Scientist: The target is carbon monoxide dehydrogenase subunit G, from bacteria: MVLREGNELKIEGTYTFKASREKVWRLLLDPKIIAGCVPGCEELKEIGPDQYEAVTRGGAKGGSMGKVSIKEKRAPEHYVVSGKGLGNSTVTVGDVSIDLEESGEQTVVKYTTDAKVGGLLASLGQKMVGGMAKMMADQFFKKVESFL

The starting design is a 93-residue minibinder: SEERRRFEERARAFLESAGVEMTEEEVRIIQDPDEGYSDETPFLGRFFWALMKLRMRGASREELERVAEQQRALADSPELADKLQRLLDELLN

Predicted starting complex, target first:
């Protein structure tokens, strides 16, 4: 089934860290740091190589928020995040491609993913939903940056 | 227009009642929806945006429901109030 209108959107953007690419890479690939940057997440418990289970504080459902895999790693410049269960019944987020590029003394991180949005939320339009996604991404990266 | 002014007043009231801070960019996105969407789309978007920010800050289900009720009370039609409830349900499920 192909749903054109507000059901599918491409989410992409950038965030610039005031740090070297190697340092940013270490932050982004450190599950202890990333767990502190995901709302509601208490821990990213390693369940295999580059595979984690996101654990909640037990507030919502107790136990698992979903599983996350890190794929296609090319340190220090590229990786893919694959995860399930981090959305809700209305929003499905695909694999997230992360690219790091050094620019002077800074690192520009580019993120790209596709999302499927349903329900009444889809009727808000791509600009509204995409803007929300970018706000959430900016908030995430800003929190990661606070660990520098 | 009168609809835009009414929207802005409701947006301001909602933000104050929810204790939610929004950036200038977020406000611009909320106030200028895609072409072809209804007049209530910015209102629904503001509502959703505020609830999402509250949820990201750890707001309880009860707190989200309380904020949603306050916003529903500001709605100028039963249809809009119903849509606000549906958005809340979609967020919580």
């Amino acid at each position: 089934m192909v749903l054109r209108e507000g059901n599918e959107l491409k989410i992409e953007g950038t965030y610039t860290f005031k740090a070297s690419r190697e340092k940013v890479w270490r932050l982004l690939l450190d599950p202890k740091i990333i767990a502190g940057c995901v709302p509601g997440c208490e821990e990213l418990k390693e369940i295999g190589p580059d595979q984690y289970e996101a654990v909640t504080r037990g507030g919502a459902k107790g136990g698992s928020m979903g599983k996350v895999s890190i794929k296609e790693k090319r340190a220090p410049e590229h990786y893919v995040v694959s995860g399930k269960g981090l959305g809700n019944s209305t929003v499905t987020v695909g694999d997230v491609s992360i690219d790091l590029e050094e620019s002077g003394e800074q690192t520009v991180v580019k993120y790209t993913t596709d999302a499927k949005v349903g329900g009444l939320l889809a009727s808000l339009g791509q600009k509204m939903v995409g803007g929300m996604a970018k706000m959430m991404a900016d908030q995430f990266f800003k929190k990661v940056e606070s660990f520098l | 227009s009168e609809e835009r002014r009414r929207f802005e007043e409701r947006a301001r009231a909602f933000l104050e009642s929810a204790g939610v801070e929004m950036t200038e960019e977020e406000v611009r996105i909320i106030q200028d929806p895609d072409e072809g969407y209804s007049d209530e789309t910015p209102f629904l978007g503001r509502f959703f945006w505020a609830l999402m920010k509250l949820r990201m800050r750890g707001a309880s289900r009860e707190e989200l429901e309380r904020v949603a009720e306050q916003q529903r009370a500001l709605a100028d039609s039963p249809e809009l109030a119903d849509k606000l409830q549906r958005l809340l349900d979609e967020l919580l499920n």

Where do they meet?

Colleague: Mainly on a helical, largely hydrophobic stretch of the target, from L120 to F140. The binder's third helix faces target L124, M128, M132, M135 and M136, its fifth helix covers L120, and a loop reaches K127. Every structure and binding outcome here is computed, not measured.

Scientist: The first candidate is E26M/F48W. Binder E26 grazes target M135, and F48 rests on target L121, L124 and M132. Is it expected to keep, gain or lose binding?

Colleague: It is likely to lose a great deal. No reliable bound structure emerges. Tryptophan may be too bulky at 48, though E26M could also be responsible.

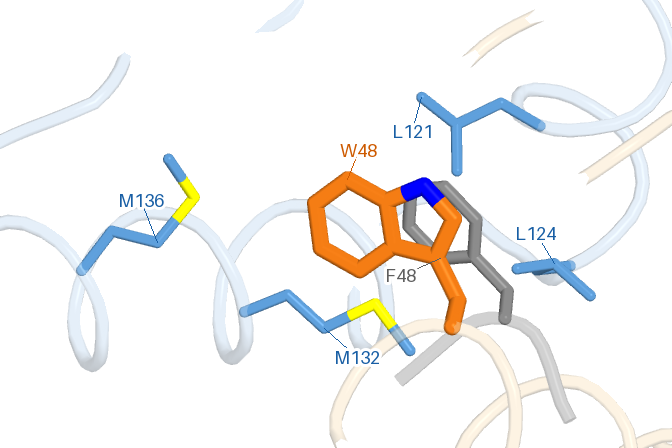
F48W beside target L121, L124, M132 and M136, with the old side chain gray, the new one orange and target residues blue. The close-ups each come from a single predicted structure, whose polar contacts are dashed; the text follows the consensus of the predictions, so the two can differ.

Scientist: What does E26P/N93F do to engagement? Binder E26 skims target M135, and the terminal N93 just reaches target N88 and S89.

Colleague: Engagement is probably far weaker, with no dependable placement. Proline could disturb the second helix, and phenylalanine may suit that polar target loop poorly.

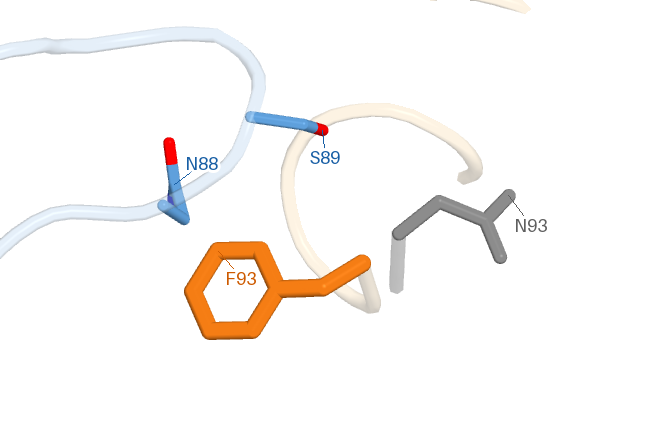
N93F near target N88 and S89.

Scientist: Would F48T/D82E be worth keeping? Binder F48 lies against target L121, L124 and M132, while D82 has no lasting contact.

Colleague: Yes, predicted binding improves, and this becomes the working design. T48 keeps target L124 and M132 but gives up L121, and E82 stays clear. Binder D34 adds target G125, and M56 adds F140. A smaller residue at 48 may let the helix settle better, though the two replacements are not separated.

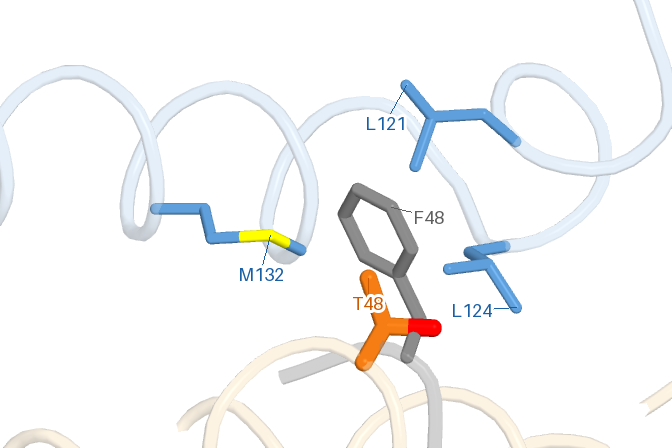
F48T with target L121, L124 and M132.

Scientist: Would you expect E26Q/K53R/R86Q to loosen the hold? Binder E26 brushes target M135, K53 leans on it, and R86 lies against target L120.

Colleague: Yes, the predicted hold loosens sharply, leaving no credible complex. Lysine and arginine can pack through their long carbon chains, so altering both may disturb two hydrophobic contacts.

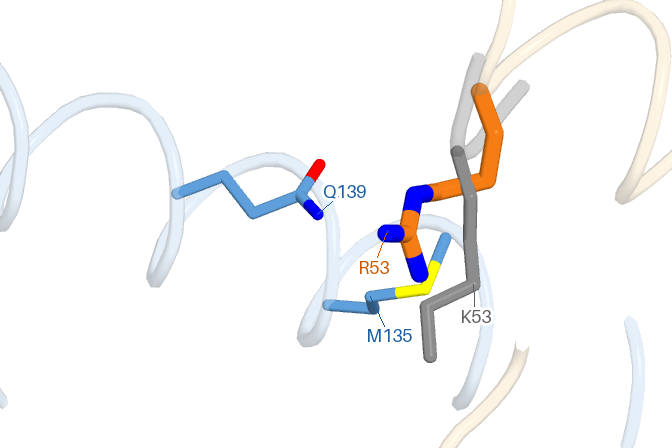
K53R near target M135 and Q139.

Scientist: Does D34S/R86F outperform the working design? Binder D34 touches target G125 and K127 and hydrogen-bonds to the backbone of Q126 and K127. R86 rests on target L120.

Colleague: No, it is predicted to underperform badly, and its position is unresolved. Serine may not sustain those hydrogen bonds, or phenylalanine may fit poorly where a flexible chain lies.

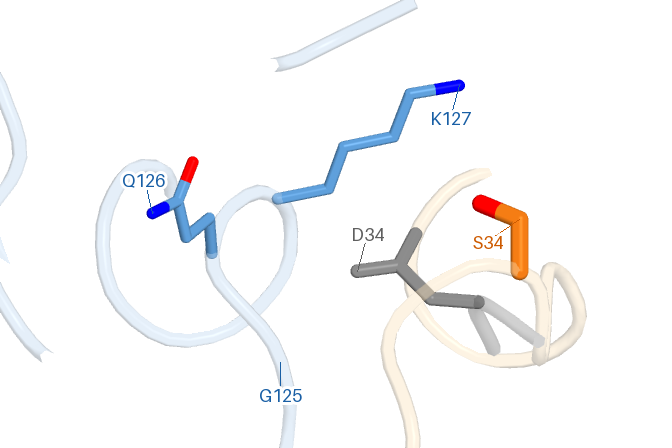
D34S beside target G125, Q126 and K127.

Scientist: Should L87F/L91I/N93D keep, gain or lose binding? Binder L87 meets target L120, L91 grazes target N88, and N93 shares a backbone hydrogen bond with target S89.

Colleague: A large loss is likely, with no trustworthy arrangement. A rigid ring at 87 might crowd target L120, but any of the three could contribute.

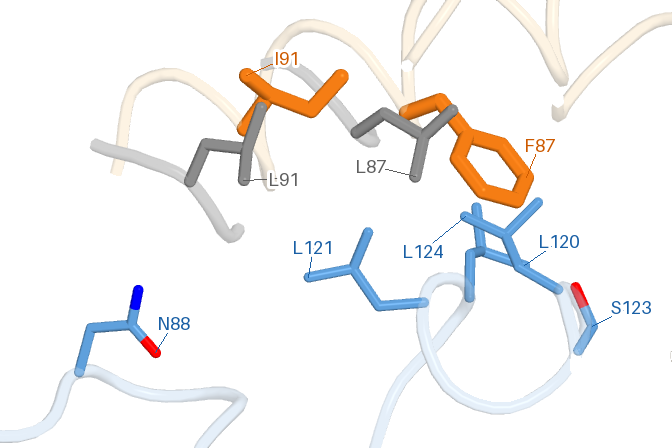
L87F and L91I near target N88, L120, L121 and L124.

Scientist: What do you predict for L44K/L91M? Binder L44 only just touches target L124, as L91 does target N88.

Colleague: Probably much weaker engagement, without a convincing bound structure. Such light contacts explain little, although lysine would bring a charge beside a hydrophobic patch.

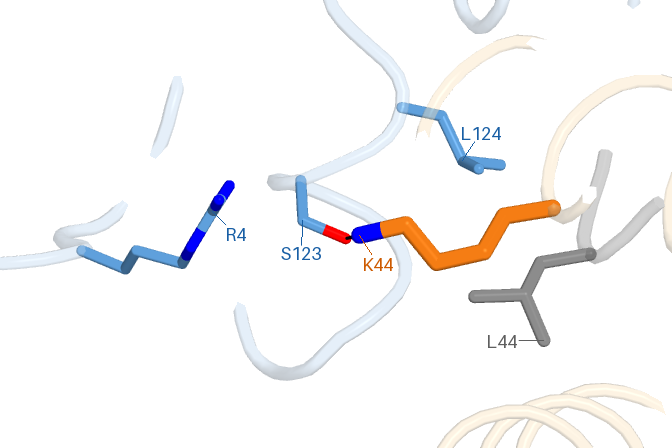
L44K near target R4, S123 and L124.

Scientist: Is P33E/K83W/N93L worth adopting? Binder P33 skims target K127, K83 lies on target L120, and N93 bonds to target S89 through their backbones.

Colleague: No, predicted binding declines steeply, and the binder finds no clear placement. Removing proline may relax the loop, and tryptophan may overfill the space beside target L120.

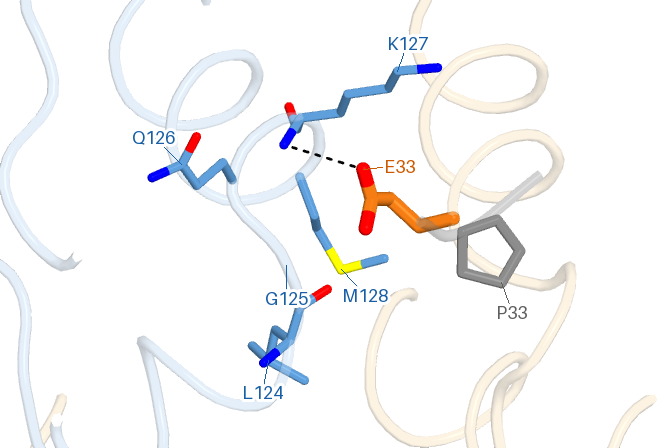
P33E near target residues L124 through M128.

Scientist: Would L44F/W49F/L87K loosen the hold? Binder L44 brushes target L124, W49 spans target M128, G131, M132 and M135, and L87 sits against target L120.

Colleague: Yes, greatly, in the prediction, and no reliable complex forms. Phenylalanine covers less surface than tryptophan, and lysine puts charge into a leucine pairing. Either could matter, as could L44F.

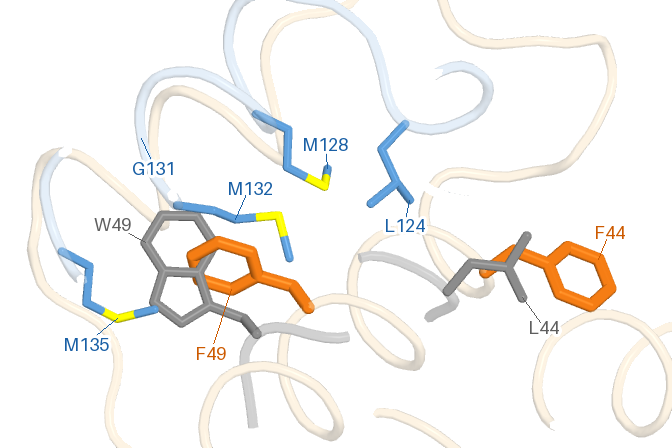
W49F and L44F with target L124, M128, G131, M132 and M135.

Scientist: Does A11G/R46M/E63D beat the working design? None of these binder residues has steady contact with the target.

Colleague: It does, with better predicted binding, and all three carry forward. The new residues make no steady contact either. Binder L44 now packs against target L124, while W49 gains a hydrogen bond to the backbone of target M128 and loses its packing with G131 and M135. The effect seems indirect, perhaps a shift in how the helices sit.

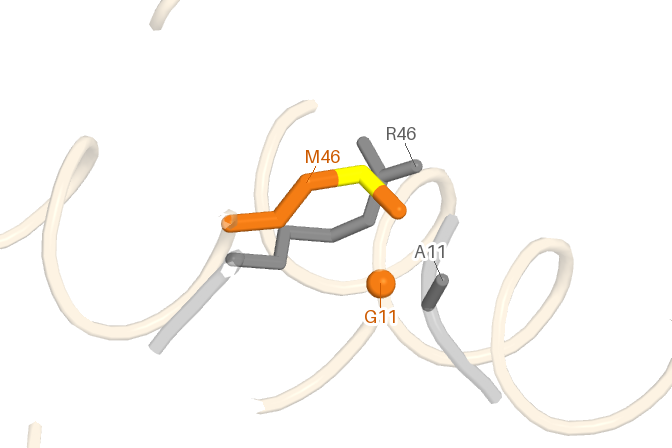
A11G and R46M, with no target residue close enough to draw.

Scientist: Is L44F/N93S expected to keep, gain or lose binding? Binder L44 rests on target L124, and N93 has its backbone bond to target S89.

Colleague: It is likely to lose binding. F44 only grazes target L124, while S93 still hydrogen-bonds to S89. In the binder loop, E35 picks up target G125 and the backbone of Q126 and K127, but D32 and D34 lose backbone bonds there, and D34 leaves G125. The ring may fit less well than leucine and displace the loop.

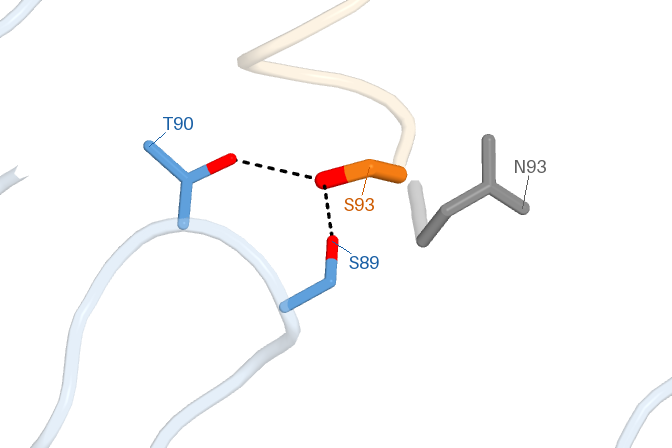
N93S beside target S89 and T90.

Scientist: How would Y37D/P42S affect engagement? Binder Y37 lies on target M128, and P42 barely reaches it.

Colleague: Engagement is probably stronger, making this the working design. Neither new residue holds a target contact. Binder W49 regains target G131, while D32 loses its backbone bond to K127 and D34 loses G125 and its bond to Q126. These contacts do not readily explain the gain, though the loop may be settling differently.

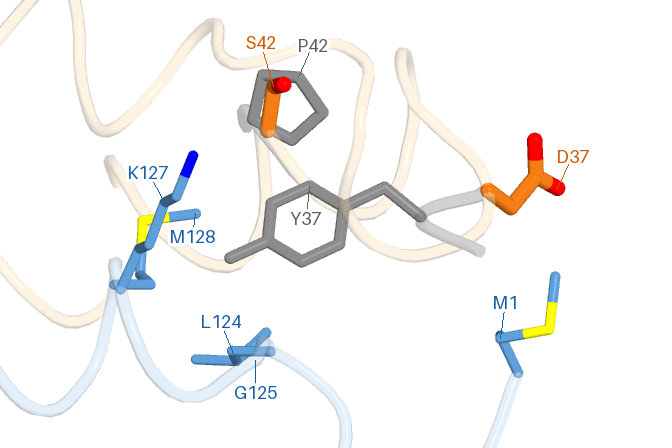
Y37D and P42S near target L124, G125, K127 and M128.

Scientist: Would G36D/W49D be worth keeping? Binder G36 has no regular contact, and W49 covers target M128, G131, M132 and M135.

Colleague: No, predicted binding falls drastically, with no credible placement. A small, charged aspartate is presumably a poor substitute for a broad ring among methionines. Losing glycine could also strain the loop.

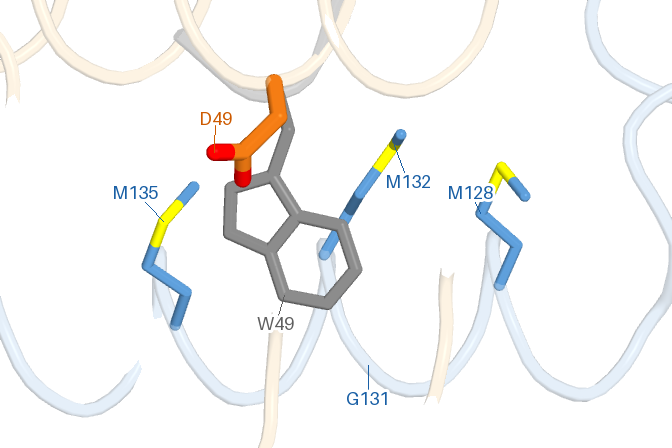
W49D facing target M128, G131, M132 and M135.

Scientist: Would you expect D32Q/R55W/L87Y to loosen the hold? Binder D32 forms a salt bridge with target K127, R55 touches target P39, and L87 touches target L120.

Colleague: Yes, the modelled hold is far looser. Q32 only hydrogen-bonds to target K127, though D34 takes over the salt bridge. W55 adds target M136 and Y87 adds L121. However, binder M52 trades target M135 and M136 for L121, and E90 loses G119. The larger rings may gain contacts by pushing their neighbours out of place.

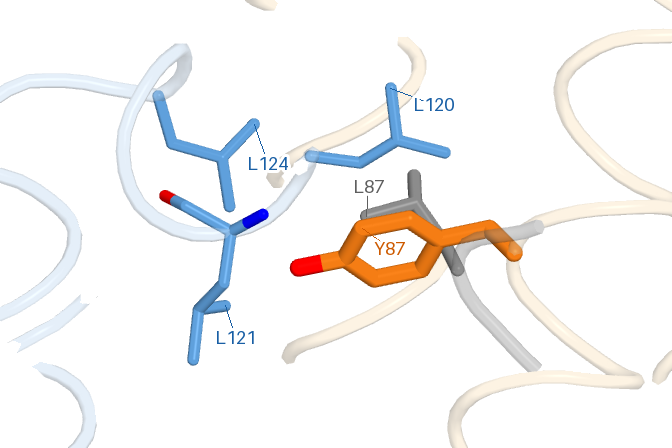
L87Y with target L120, L121 and L124.

Scientist: Does T41D/T48F/N93Q outperform the working design? Binder T41 meets target L124, T48 meets target M132, and N93 skims target N88 and S89.

Colleague: No, it is predicted to fall far short. D41 hardly reaches target L124, F48 touches L121 and M132, and Q93 packs against N88 and hydrogen-bonds to S89. Binder E25 gains target M135, L44 gains L124, and I29 moves from K127 to G131. Meanwhile W49 loses target M128, and M52 loses M135. Bulk at 48 may shift the central helix, and aspartate probably suits the target leucine poorly.

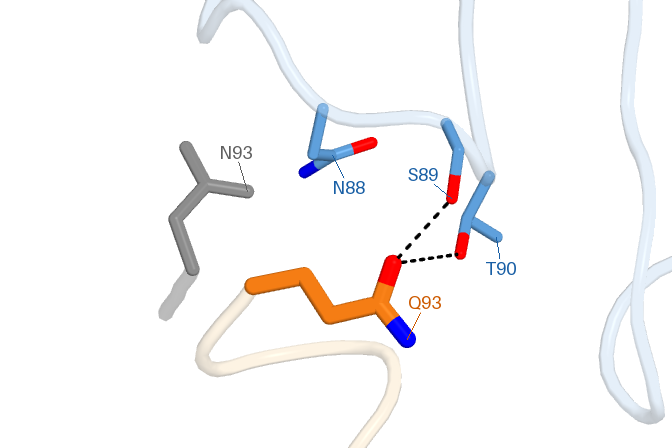
N93Q beside target N88, S89 and T90.

Scientist: Which design is best overall?

Colleague: The one carrying A11G/Y37D/P42S/R46M/F48T/E63D/D82E, with a confidently modelled interface and far better predicted binding than the start: SEERRRFEERGRAFLESAGVEMTEEEVRIIQDPDEGDSDETSFLGMFTWALMKLRMRGASREDLERVAEQQRALADSPELAEKLQRLLDELLN

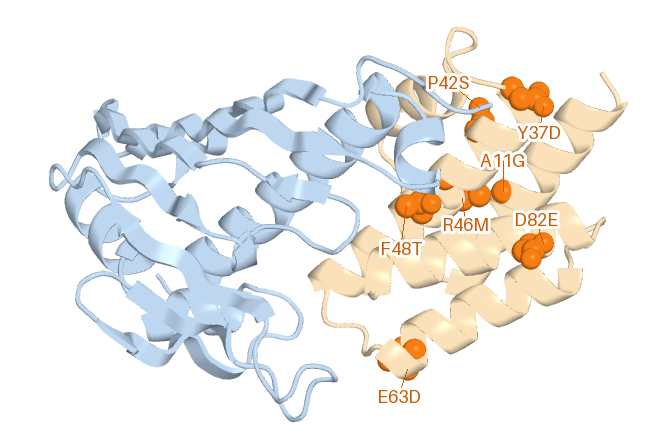
The final complex, with the target pale blue, the binder pale orange and side chains that differ from the start as orange spheres.

Scientist: So what does this target want from a binder?

Colleague: The predictions favor a close hydrophobic fit over the target's methionines. Binder W49 supplies a broad ring across M128, G131, M132 and M135, flanked by I30 and T48. Flexible M52, K53, R55 and M56 extend the cover to target M136, P39, Q139 and F140. Threonine looks preferable to an aromatic at 48, and leucine to lysine or phenylalanine at 44.

Around target L120, they favor binder L87 and the long chains of K83 and R86, with E90 hydrogen-bonding to the backbone of L120 and L121. An acidic residue at binder position 32 pairs with target K127.

They disfavor replacing W49, adding rings around target L120, and putting charge at binder 41, 44 or 87. Every candidate combines replacements, so these single-position preferences remain inferences. More contacts do not guarantee better predicted binding, and residues away from the interface can matter too.